Substitutions in a minibinder against a bacterial cellobiose-specific IIA component

The target is the cellobiose-specific IIA component of a bacterial phosphotransferase system (PTS).

Target sequence: MEEKEQICFQIISQAGMARSCFFESIQKGREAQNLAALQAIEKGKEHYHEAHLAHRKLVQQEAQGEKVWMSLLLSHAEDLLMSADIMSELAKEFQGLYEEIQAIKQTIQSTGS

Starting binder sequence: NNSSSEAAAQAELKKTLMKNFKEWLRMKGVPVSKFSEKGISGVTDDLVKAASKGLKAGKTLGEIIDDFAADARAKMDGELAENYIKFVREVF

In silico complex, binder last:
């Protein structure tokens, strides 16, 4: 397997794992498992970082003048990076929202009692 | 690339895939110990081989994953195969 193909597979795998972690974070937050949700966000960030480093390595290779024939693999890898980035933003927003909902619930409990 | 360089790159990809599969199992609540290290290593080798062959043959990633899934179901522990196939489809 050529090195560039292997870098693309590394991007795809790590970005896919990041997206999966961010999705799990959203599910855990919905289930009020806030610590597990935060842990899943941190794991997702780790996978995203690895994907981003591998992507940067591939971009540096192209900046050195070599065109890669693997436009389909690179396009898919970049789509997964974008998807993981979007899921990261959503996971952060949902976690903040769940925390606000819990704070409101506790205020209502304290006031209504 | 020479055979030595390709083997080194495949070893790094294998490490990444094995790590990601184990983490995916943990996220799904499946004990990693349910599957042997040798079993996980074997199915990971099969994916890397299928990807290398399929890309050289001009197959799409989806075609490669479908071929891998058929092979995995035919060759290995059904529960390991199904979990690994789900992992691949979910993250790829």
């Amino acid at each position: 397997m050529e090195e560039k193909e292997q870098i693309c597979f590394q991007i795809i795998s790590q970005a896919g794992m990041a997206r999966s972690c961010f999705f799990e974070s959203i599910q855990k937050g919905r289930e009020a498992q806030n610590l597990a949700a935060l842990q899943a966000i941190e794991k997702g960030k780790e996978h995203y970082h690895e994907a981003h480093l591998a992507h940067r390595k591939l971009v540096q290779q192209e900046a050195q003048g070599e065109k890669v024939w693997m436009s389909l693999l690179l396009s898919h890898a970049e789509d997964l990076l974008m998807s993981a980035d979007i899921m990261s933003e959503l996971a952060k927003e949902f976690q903040g929202l769940y925390e606000e909902i819990q704070a409101i619930k506790q205020t209502i409990q304290s006031t209504g009692s | 690339n020479n055979s030595s360089s390709e083997a080194a790159a495949q070893a790094e990809l294998k490490k990444t895939l094995m790590k990601n599969f184990k983490e995916w199992l943990r996220m799904k609540g499946v004990p990693v110990s349910k599957f042997s290290e040798k079993g996980i290593s074997g199915v990971t080798d099969d994916l890397v081989k299928a990807a290398s062959k399929g890309l050289k043959a001009g197959k799409t990633l989806g075609e490669i994953i479908d071929d891998f899934a058929a092979d995995a179901r035919a060759k290995m522990d059904g529960e390991l195969a199904e979990n690994y196939i789900k992992f691949v489809r979910e993250v790829f």

All structures and binding outcomes described here are computed, and none has been measured in an experiment.

1. How does the starting binder respond to Met27→Ser/Ser52→Trp, in helices 1 and 2? Prediction: The mutant scores far below the starting design, which remains the parent. Binder Met27 lies against target Ser20, Cys21 and Glu24, while binder Ser52 only grazes target Met1. The mutant cannot be placed reliably on the target, so its contacts are unknown. Losing nonpolar surface at position 27 or adding a bulky ring at 52 could be responsible.

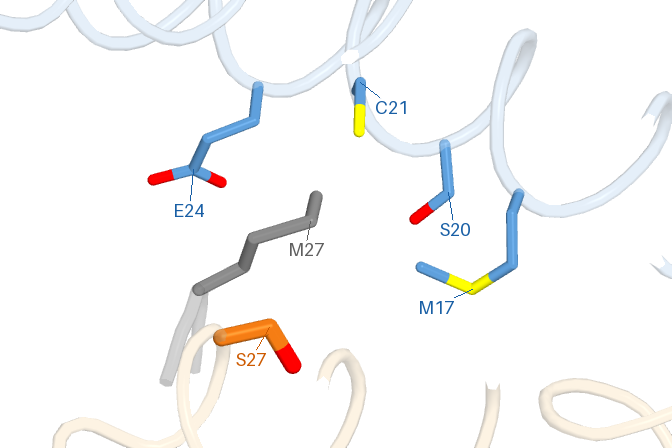
Met27→Ser is overlaid on the parent's pose near target Ser20, Cys21 and Glu24, with the old side chain gray, the new one orange and target residues blue. Only one of the repeated predictions is pictured each time, with dashes for its possible hydrogen bonds; the text goes by what most predictions agree on, which may be fewer bonds.

2. What follows from Lys53→Ala/Val91→Tyr, in helices 2 and 4? Prediction: Affinity is expected to increase, and this mutant becomes the parent. Binder position 53 has no consistent contact with the target as either residue, and Tyr91 covers target Gly16 and Met17 just as valine did. Elsewhere, binder Ser52 gains a hydrogen bond to the backbone of target Met1, and binder Glu90 loses a backbone hydrogen bond to target Arg19. These shifts neither explain the gain clearly nor assign it to one substitution.

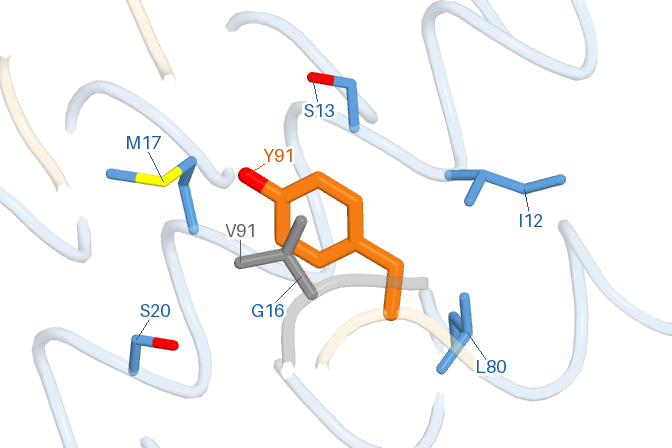
Val91→Tyr is shown beside target Gly16, Met17 and Ser20.

3. How does Thr16→Leu/Asn20→Val, in helix 1, compare with the parent? Prediction: It is strongly disfavored by the calculation and is dropped. In the parent, Thr16 hydrogen-bonds to target Gln10 and touches target Gln14, while Asn20 hydrogen-bonds to target Ser13 and Gln14. No dependable binding mode emerges for the mutant. Neither new side chain can form hydrogen bonds, which suggests that this polar patch needs polar partners, although the two effects cannot be separated.

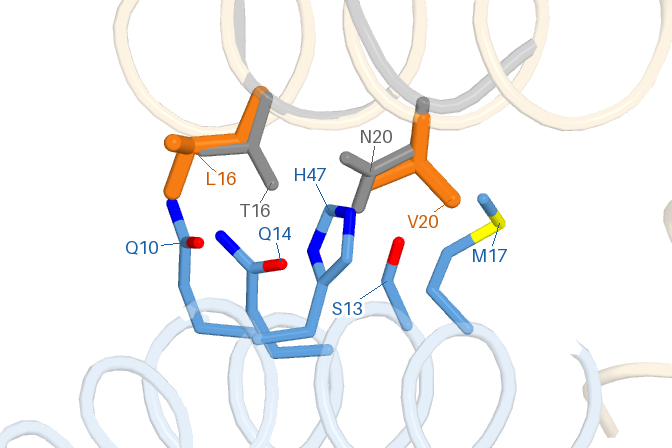
Thr16→Leu/Asn20→Val is overlaid on the parent's pose by target Gln10, Ser13 and Gln14.

4. What is the effect of Leu13→Val/Asn20→Gln, on the same helix? Prediction: Computed affinity decreases sharply, so the parent stays. Binder Leu13 rests on target Met1, Gln6, Phe9 and Gln10, and binder Asn20 bonds to target Ser13 and Gln14. The mutant's position on the target is uncertain. Both substitutions preserve chemical character but alter reach, valine being shorter and glutamine longer, so geometry probably matters at one or both sites.

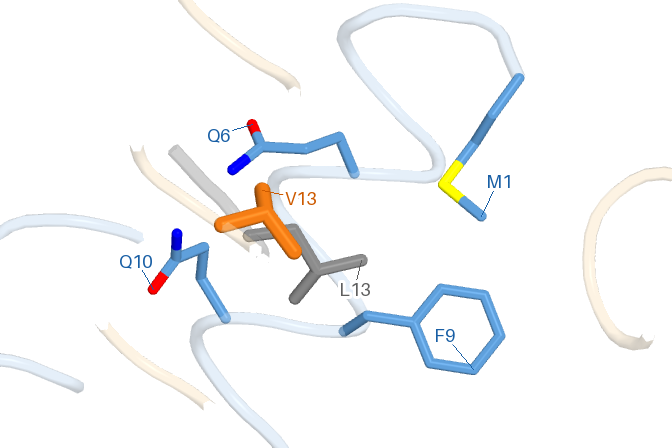
Leu13→Val is superimposed on the parent's pose among target Met1, Gln6, Phe9 and Gln10.

5. How does Phe87→Arg/Phe92→Leu, in helix 4 and the terminal loop, fare? Prediction: The mutant is far inferior by the score and is set aside. In this parent, Phe87 only brushes target Met17, and Phe92 sits against target Ile12. The calculation finds no convincing arrangement for the new complex. Arginine may disturb the binder's own nonpolar packing, or leucine may fill the terminal ring's space poorly.

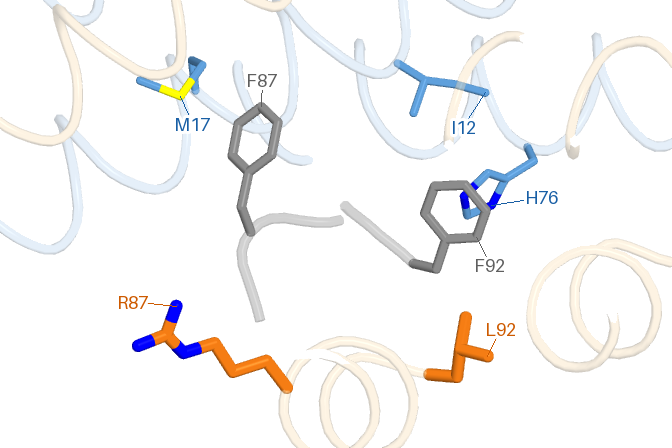
Phe87→Arg/Phe92→Leu is laid over the parent's pose near target Ile12, Met17 and His76.

6. What does Phe87→Trp do on its own? Prediction: The mutant scores about level with the parent, which is retained. Binder Phe87 has only marginal contact with target Met17, and tryptophan likewise just skims target Ser13 and Met17. Binder Ala9 also loses its contact with target Gln6. A larger ring apparently adds little at a position so lightly engaged with the target.

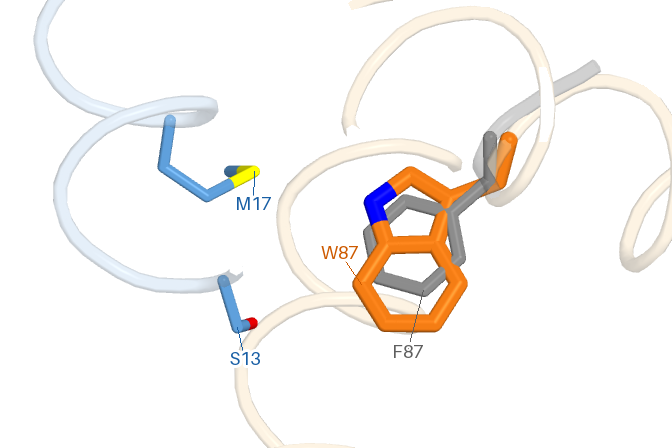
Phe87→Trp appears with target Ser13 and Met17.

7. Where does Met27→Val, in helix 1, leave the design? Prediction: It is favored by the calculation and becomes the parent. Methionine lay against target Ser20 and Cys21, whereas valine meets target Glu24. Hydrogen bonds also appear from binder Asn20 and Tyr91 to the backbones of target Ser13 and Gly16, respectively, and binder Glu90 regains its backbone bond to target Arg19. A compact side chain that is still nonpolar may let the neighboring surfaces settle together.

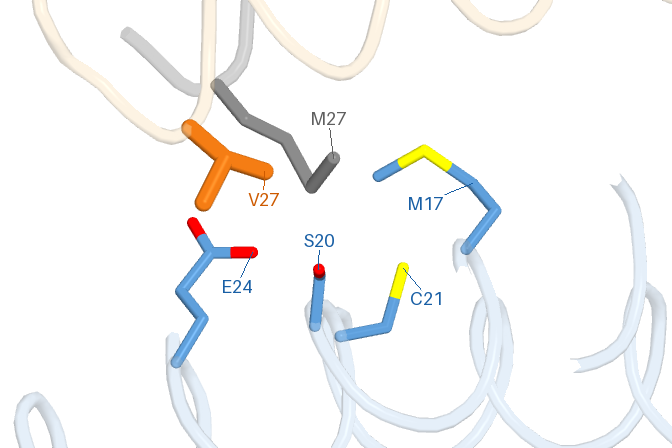
Met27→Val is shown facing target Ser20, Cys21 and Glu24.

8. What happens with Glu23→Thr, one helical turn away? Prediction: Modelled affinity decreases greatly, and glutamate is kept. Binder Glu23 lies along target Met17 and His47 and hydrogen-bonds to that histidine. With threonine, no trustworthy placement is found. The shorter side chain probably cannot reach the histidine, and its branching near the backbone may also suit this part of the helix less well.

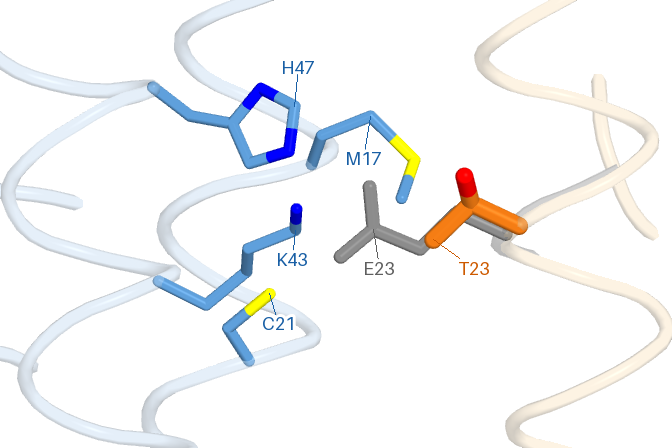
Glu23→Thr is drawn near target Met17, Lys43 and His47.

9. How does Val48→Leu/Tyr91→Val, in helices 2 and 4, compare? Prediction: The mutant scores above the parent and replaces it. Binder position 48 hardly reaches target Met1 with either side chain. Binder Tyr91 had hydrogen bonds with target Gly16, Ser20 and His76; the restored valine gives these up and nestles against target Ser13, Gly16 and Met17. Binder Trp24, Ala51 and Phe92 gain packing against target Met17, Met1 and Ser13, respectively, although binder Asn20, Ser52 and Leu61 lose some interactions. Better packing may outweigh the lost bonds, but neither substitution can be credited alone.

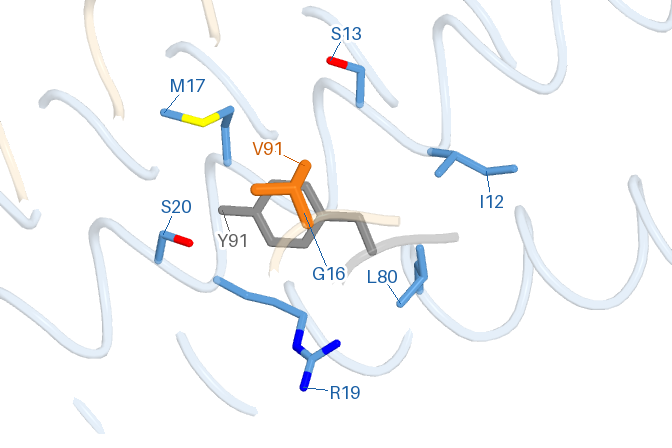
Tyr91→Val is shown among target Ser13, Gly16, Met17 and Ser20.

10. What is the result of Leu13→Met, in helix 1? Prediction: The mutant is far inferior by the score, so leucine stays. Binder Leu13 touches target Gln6, Phe9 and Gln10, but methionine engages target Met1 and Gln6. Binder Thr16 also loses its hydrogen bond and packing with target Gln10, and binder Ala51 parts from target Met1. Since both side chains are nonpolar, leucine's branched shape seems to be what seats this stretch of helix.

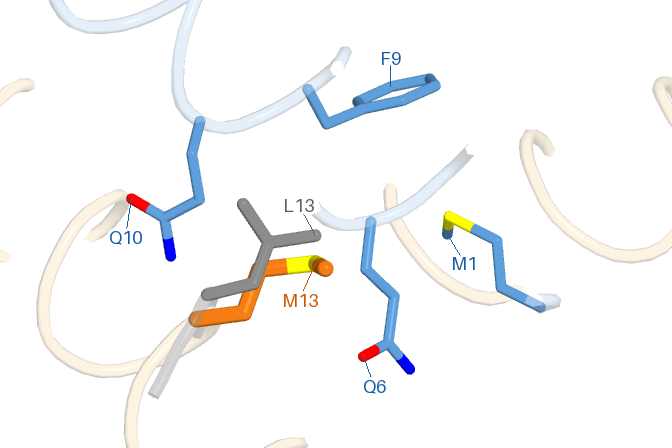
Leu13→Met appears beside target Met1, Gln6, Phe9 and Gln10.

11. How does the binder respond to Asn20→Tyr/Ser52→Ile, in helices 1 and 2? Prediction: The calculation strongly disfavors the pair, and the parent is unchanged. Binder Tyr20 spreads over target Ser13, Gln14, Met17 and His47, keeping asparagine's hydrogen bond to the glutamine but not to the serine. Binder Ile52 engages target Met1, which serine only grazed. Meanwhile, binder Thr16, Ala51 and Leu55 lose contact with target Gln14, Met1 and Leu73, respectively. Added bulk at either site may win local contact at the expense of the wider fit.

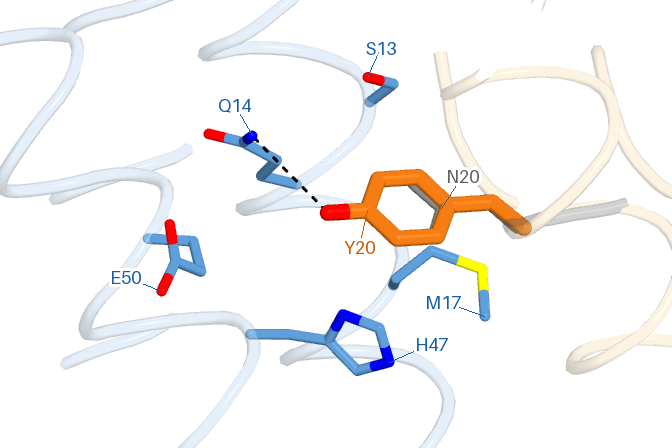
Asn20→Tyr is drawn with target Ser13, Gln14, Met17 and His47.

12. What does Gln10→Lys do in the binder's helix 1? Prediction: Computed affinity is essentially unchanged, and the substitution is not carried forward. Both residues make a backbone hydrogen bond with target Gln6. An interaction made through the main chain would plausibly survive a change of side chain, even one that adds positive charge.

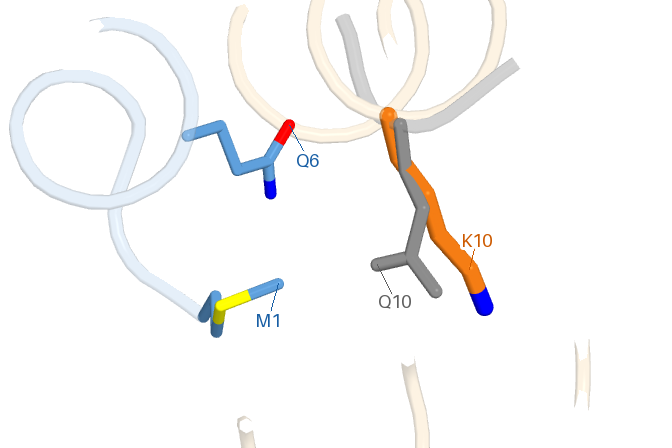
Binder Gln10→Lys is shown near target Met1 and Gln6.

13. How does Phe92→Arg, at the binder's C terminus, fare? Prediction: It scores far below the parent and is discarded. The phenylalanine ring rests against target Phe9, Ile12 and Ser13. Arginine keeps the backbone hydrogen bond to target His76 but loses all of that packing, although binder Leu55 now reaches target Phe9. A flexible, charged side chain appears to be a poor cover for this largely nonpolar patch.

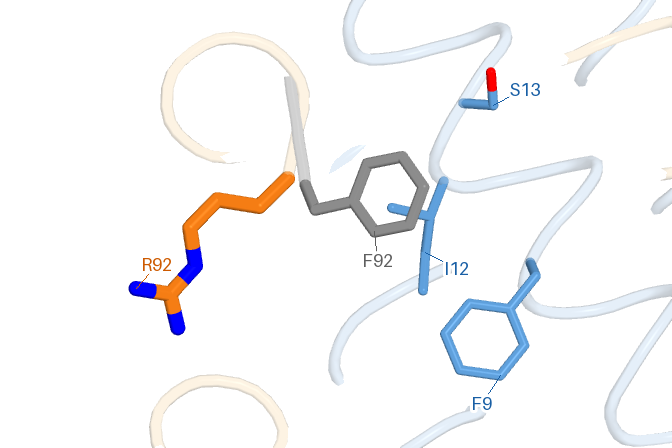
Phe92→Arg appears with target Phe9, Ile12 and Ser13.

14. What follows from Glu23→Lys/Leu55→Gln, in helices 1 and 2? Prediction: Expected affinity decreases steeply, leaving the parent in place. Binder Glu23 hydrogen-bonds to target His47, and binder Leu55 leans on target Met1, Glu5 and Leu73. The mutant has no well-defined position on the target. Lysine reverses the charge and removes a hydrogen-bond acceptor, while glutamine makes a nonpolar contact polar, and either could account for the loss.

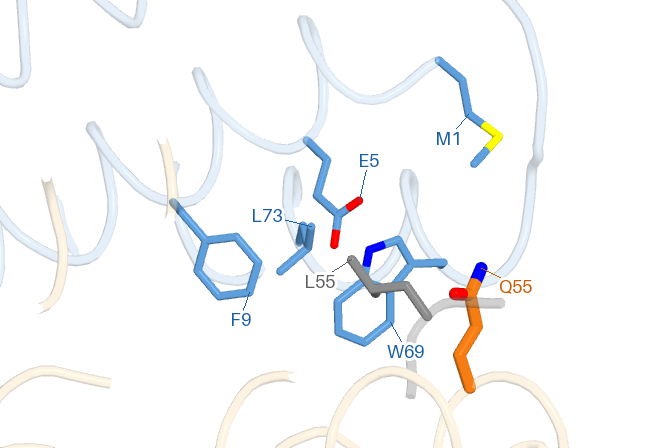
Leu55→Gln is drawn near target Met1, Glu5, Phe9 and Leu73.

15. What is the effect of Gln10→Glu in the binder? Prediction: The calculation has no clear preference, so glutamine remains. The backbone hydrogen bond to target Gln6 persists. Neutral, positive and negative side chains all score similarly here, suggesting that the target is largely indifferent to charge at this position.

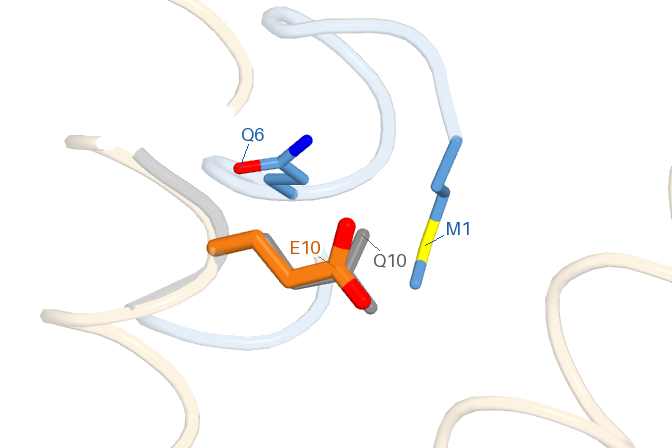
Binder Gln10→Glu is shown beside target Met1 and Gln6.

16. How does Glu6→Pro/Leu13→Met, in helix 1, compare with the parent? Prediction: The pair is heavily disfavored by the calculation and is not kept. Binder Glu6 makes a backbone hydrogen bond to target Gln6, which proline scarcely contacts. Binder Gln10 and Thr16 also lose their hydrogen bonds to target Gln6 and Gln10, respectively. This time methionine retains leucine's partners and adds target Met1, so simply touching them is evidently not enough. Proline may distort the helix, but methionine alone was already very costly in mutant 10.

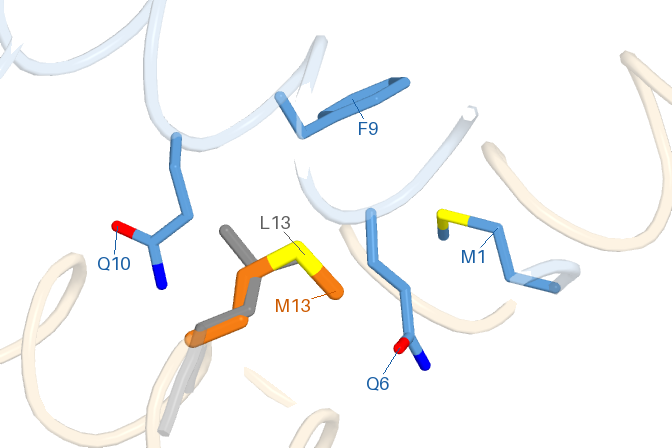
Leu13→Met is drawn among target Met1, Gln6, Phe9 and Gln10.

17. What happens with Leu55→Arg/Phe92→Arg, in helix 2 and the terminal loop? Prediction: By the score, the mutant is greatly inferior, and the parent stands. Where binder Leu55 touched target Met1, Glu5 and Leu73, arginine forms a salt bridge with target Glu5 and lies against target Phe9 and Leu73. Binder Arg92 again loses the ring's packing and keeps only the backbone bond to target His76. Given mutant 13, that substitution could explain the decline, and the value of the salt bridge alone remains unknown.

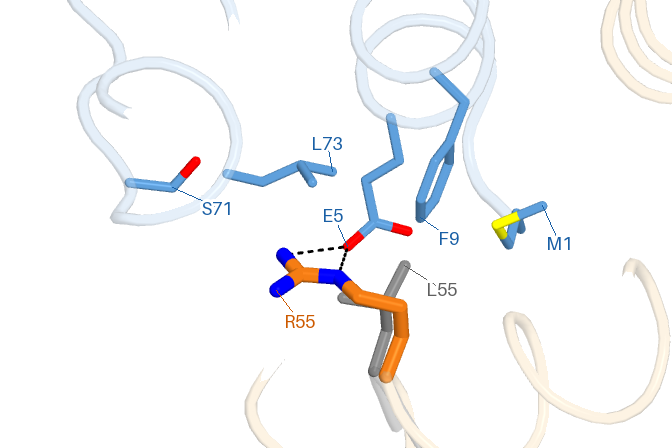
Leu55→Arg appears alongside target Glu5, Phe9 and Leu73.

18. Where does Ala9→Tyr/Asn20→Tyr, in helix 1, leave the design? Prediction: The mutant scores far below the parent and is dropped. Binder Ala9 sits against target Gln6, and binder Asn20 hydrogen-bonds to target Ser13 and Gln14. No reliable complex is obtained with the tyrosines. Large rings may crowd this helical face, as mutant 11 also hints, though neither mutant isolates tyrosine at position 20.

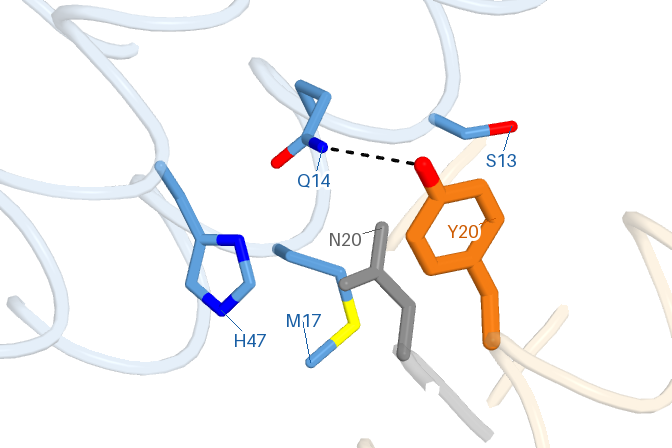
Asn20→Tyr is shown near target Ser13, Gln14, Met17 and His47.

19. What does Leu61→Val do in helix 3? Prediction: Modelled affinity stays about the same, and the parent is kept. Binder Leu61 contacts target Phe9 and His76, whereas valine reaches only the histidine. Binder Leu55 picks up contact with target Phe9, which may compensate for the shorter side chain.

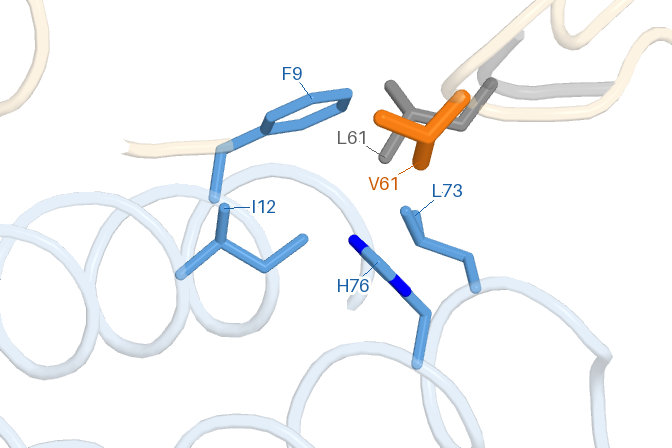
Leu61→Val is drawn with target Phe9, Leu73 and His76.

The best design overall is mutant 9, which scores far above the starting binder and has a confidently predicted interface. It carries Met27→Val/Val48→Leu/Lys53→Ala, with position 91 back at its original valine. Of these substitutions, only Met27→Val is tested alone.

Final binder sequence: NNSSSEAAAQAELKKTLMKNFKEWLRVKGVPVSKFSEKGISGVTDDLLKAASAGLKAGKTLGEIIDDFAADARAKMDGELAENYIKFVREVF

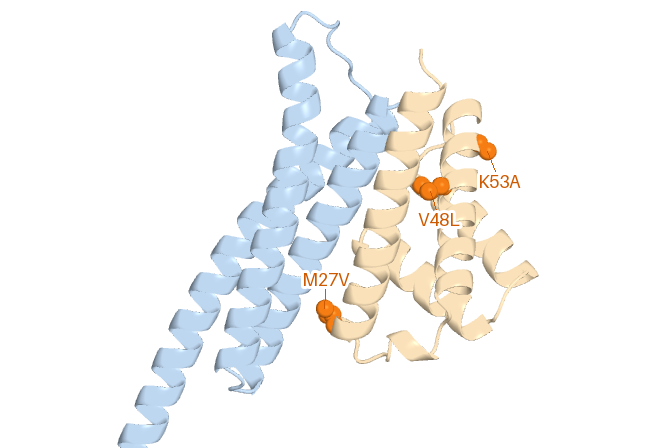
The final complex shows the target in pale blue and the binder in pale orange, with side chains that differ from the start as orange spheres.

Against this target, the predictions favor a helix 1 that combines fitted nonpolar side chains with well-placed polar ones. Binder Leu13 covers target Gln6, Phe9 and Gln10, and binder Glu23 reaches target His47; a single substitution at either is very costly. Between them, binder Thr16 and Asn20 supply small hydrogen-bonding groups for target Gln10, Ser13 and Gln14, though the evidence for their importance comes only from paired substitutions. At binder position 27, opposite target Glu24, compact valine is preferred to methionine.

Elsewhere, the predictions favor nonpolar cover, most clearly the ring of binder Phe92 against target Phe9, Ile12 and Ser13. Binder Trp24 and Val91 meet target Met17, while binder Ala51, Leu55 and Leu61 cover the area around target Met1, Phe9, Leu73 and His76. There is latitude in the binder for either charge at position 10, tryptophan at 87 and valine at 61. The calculations argue against methionine at 13, threonine at 23 and arginine at 92, and more tentatively against replacing Asn20 or crowding the contact face of helix 1 with large rings.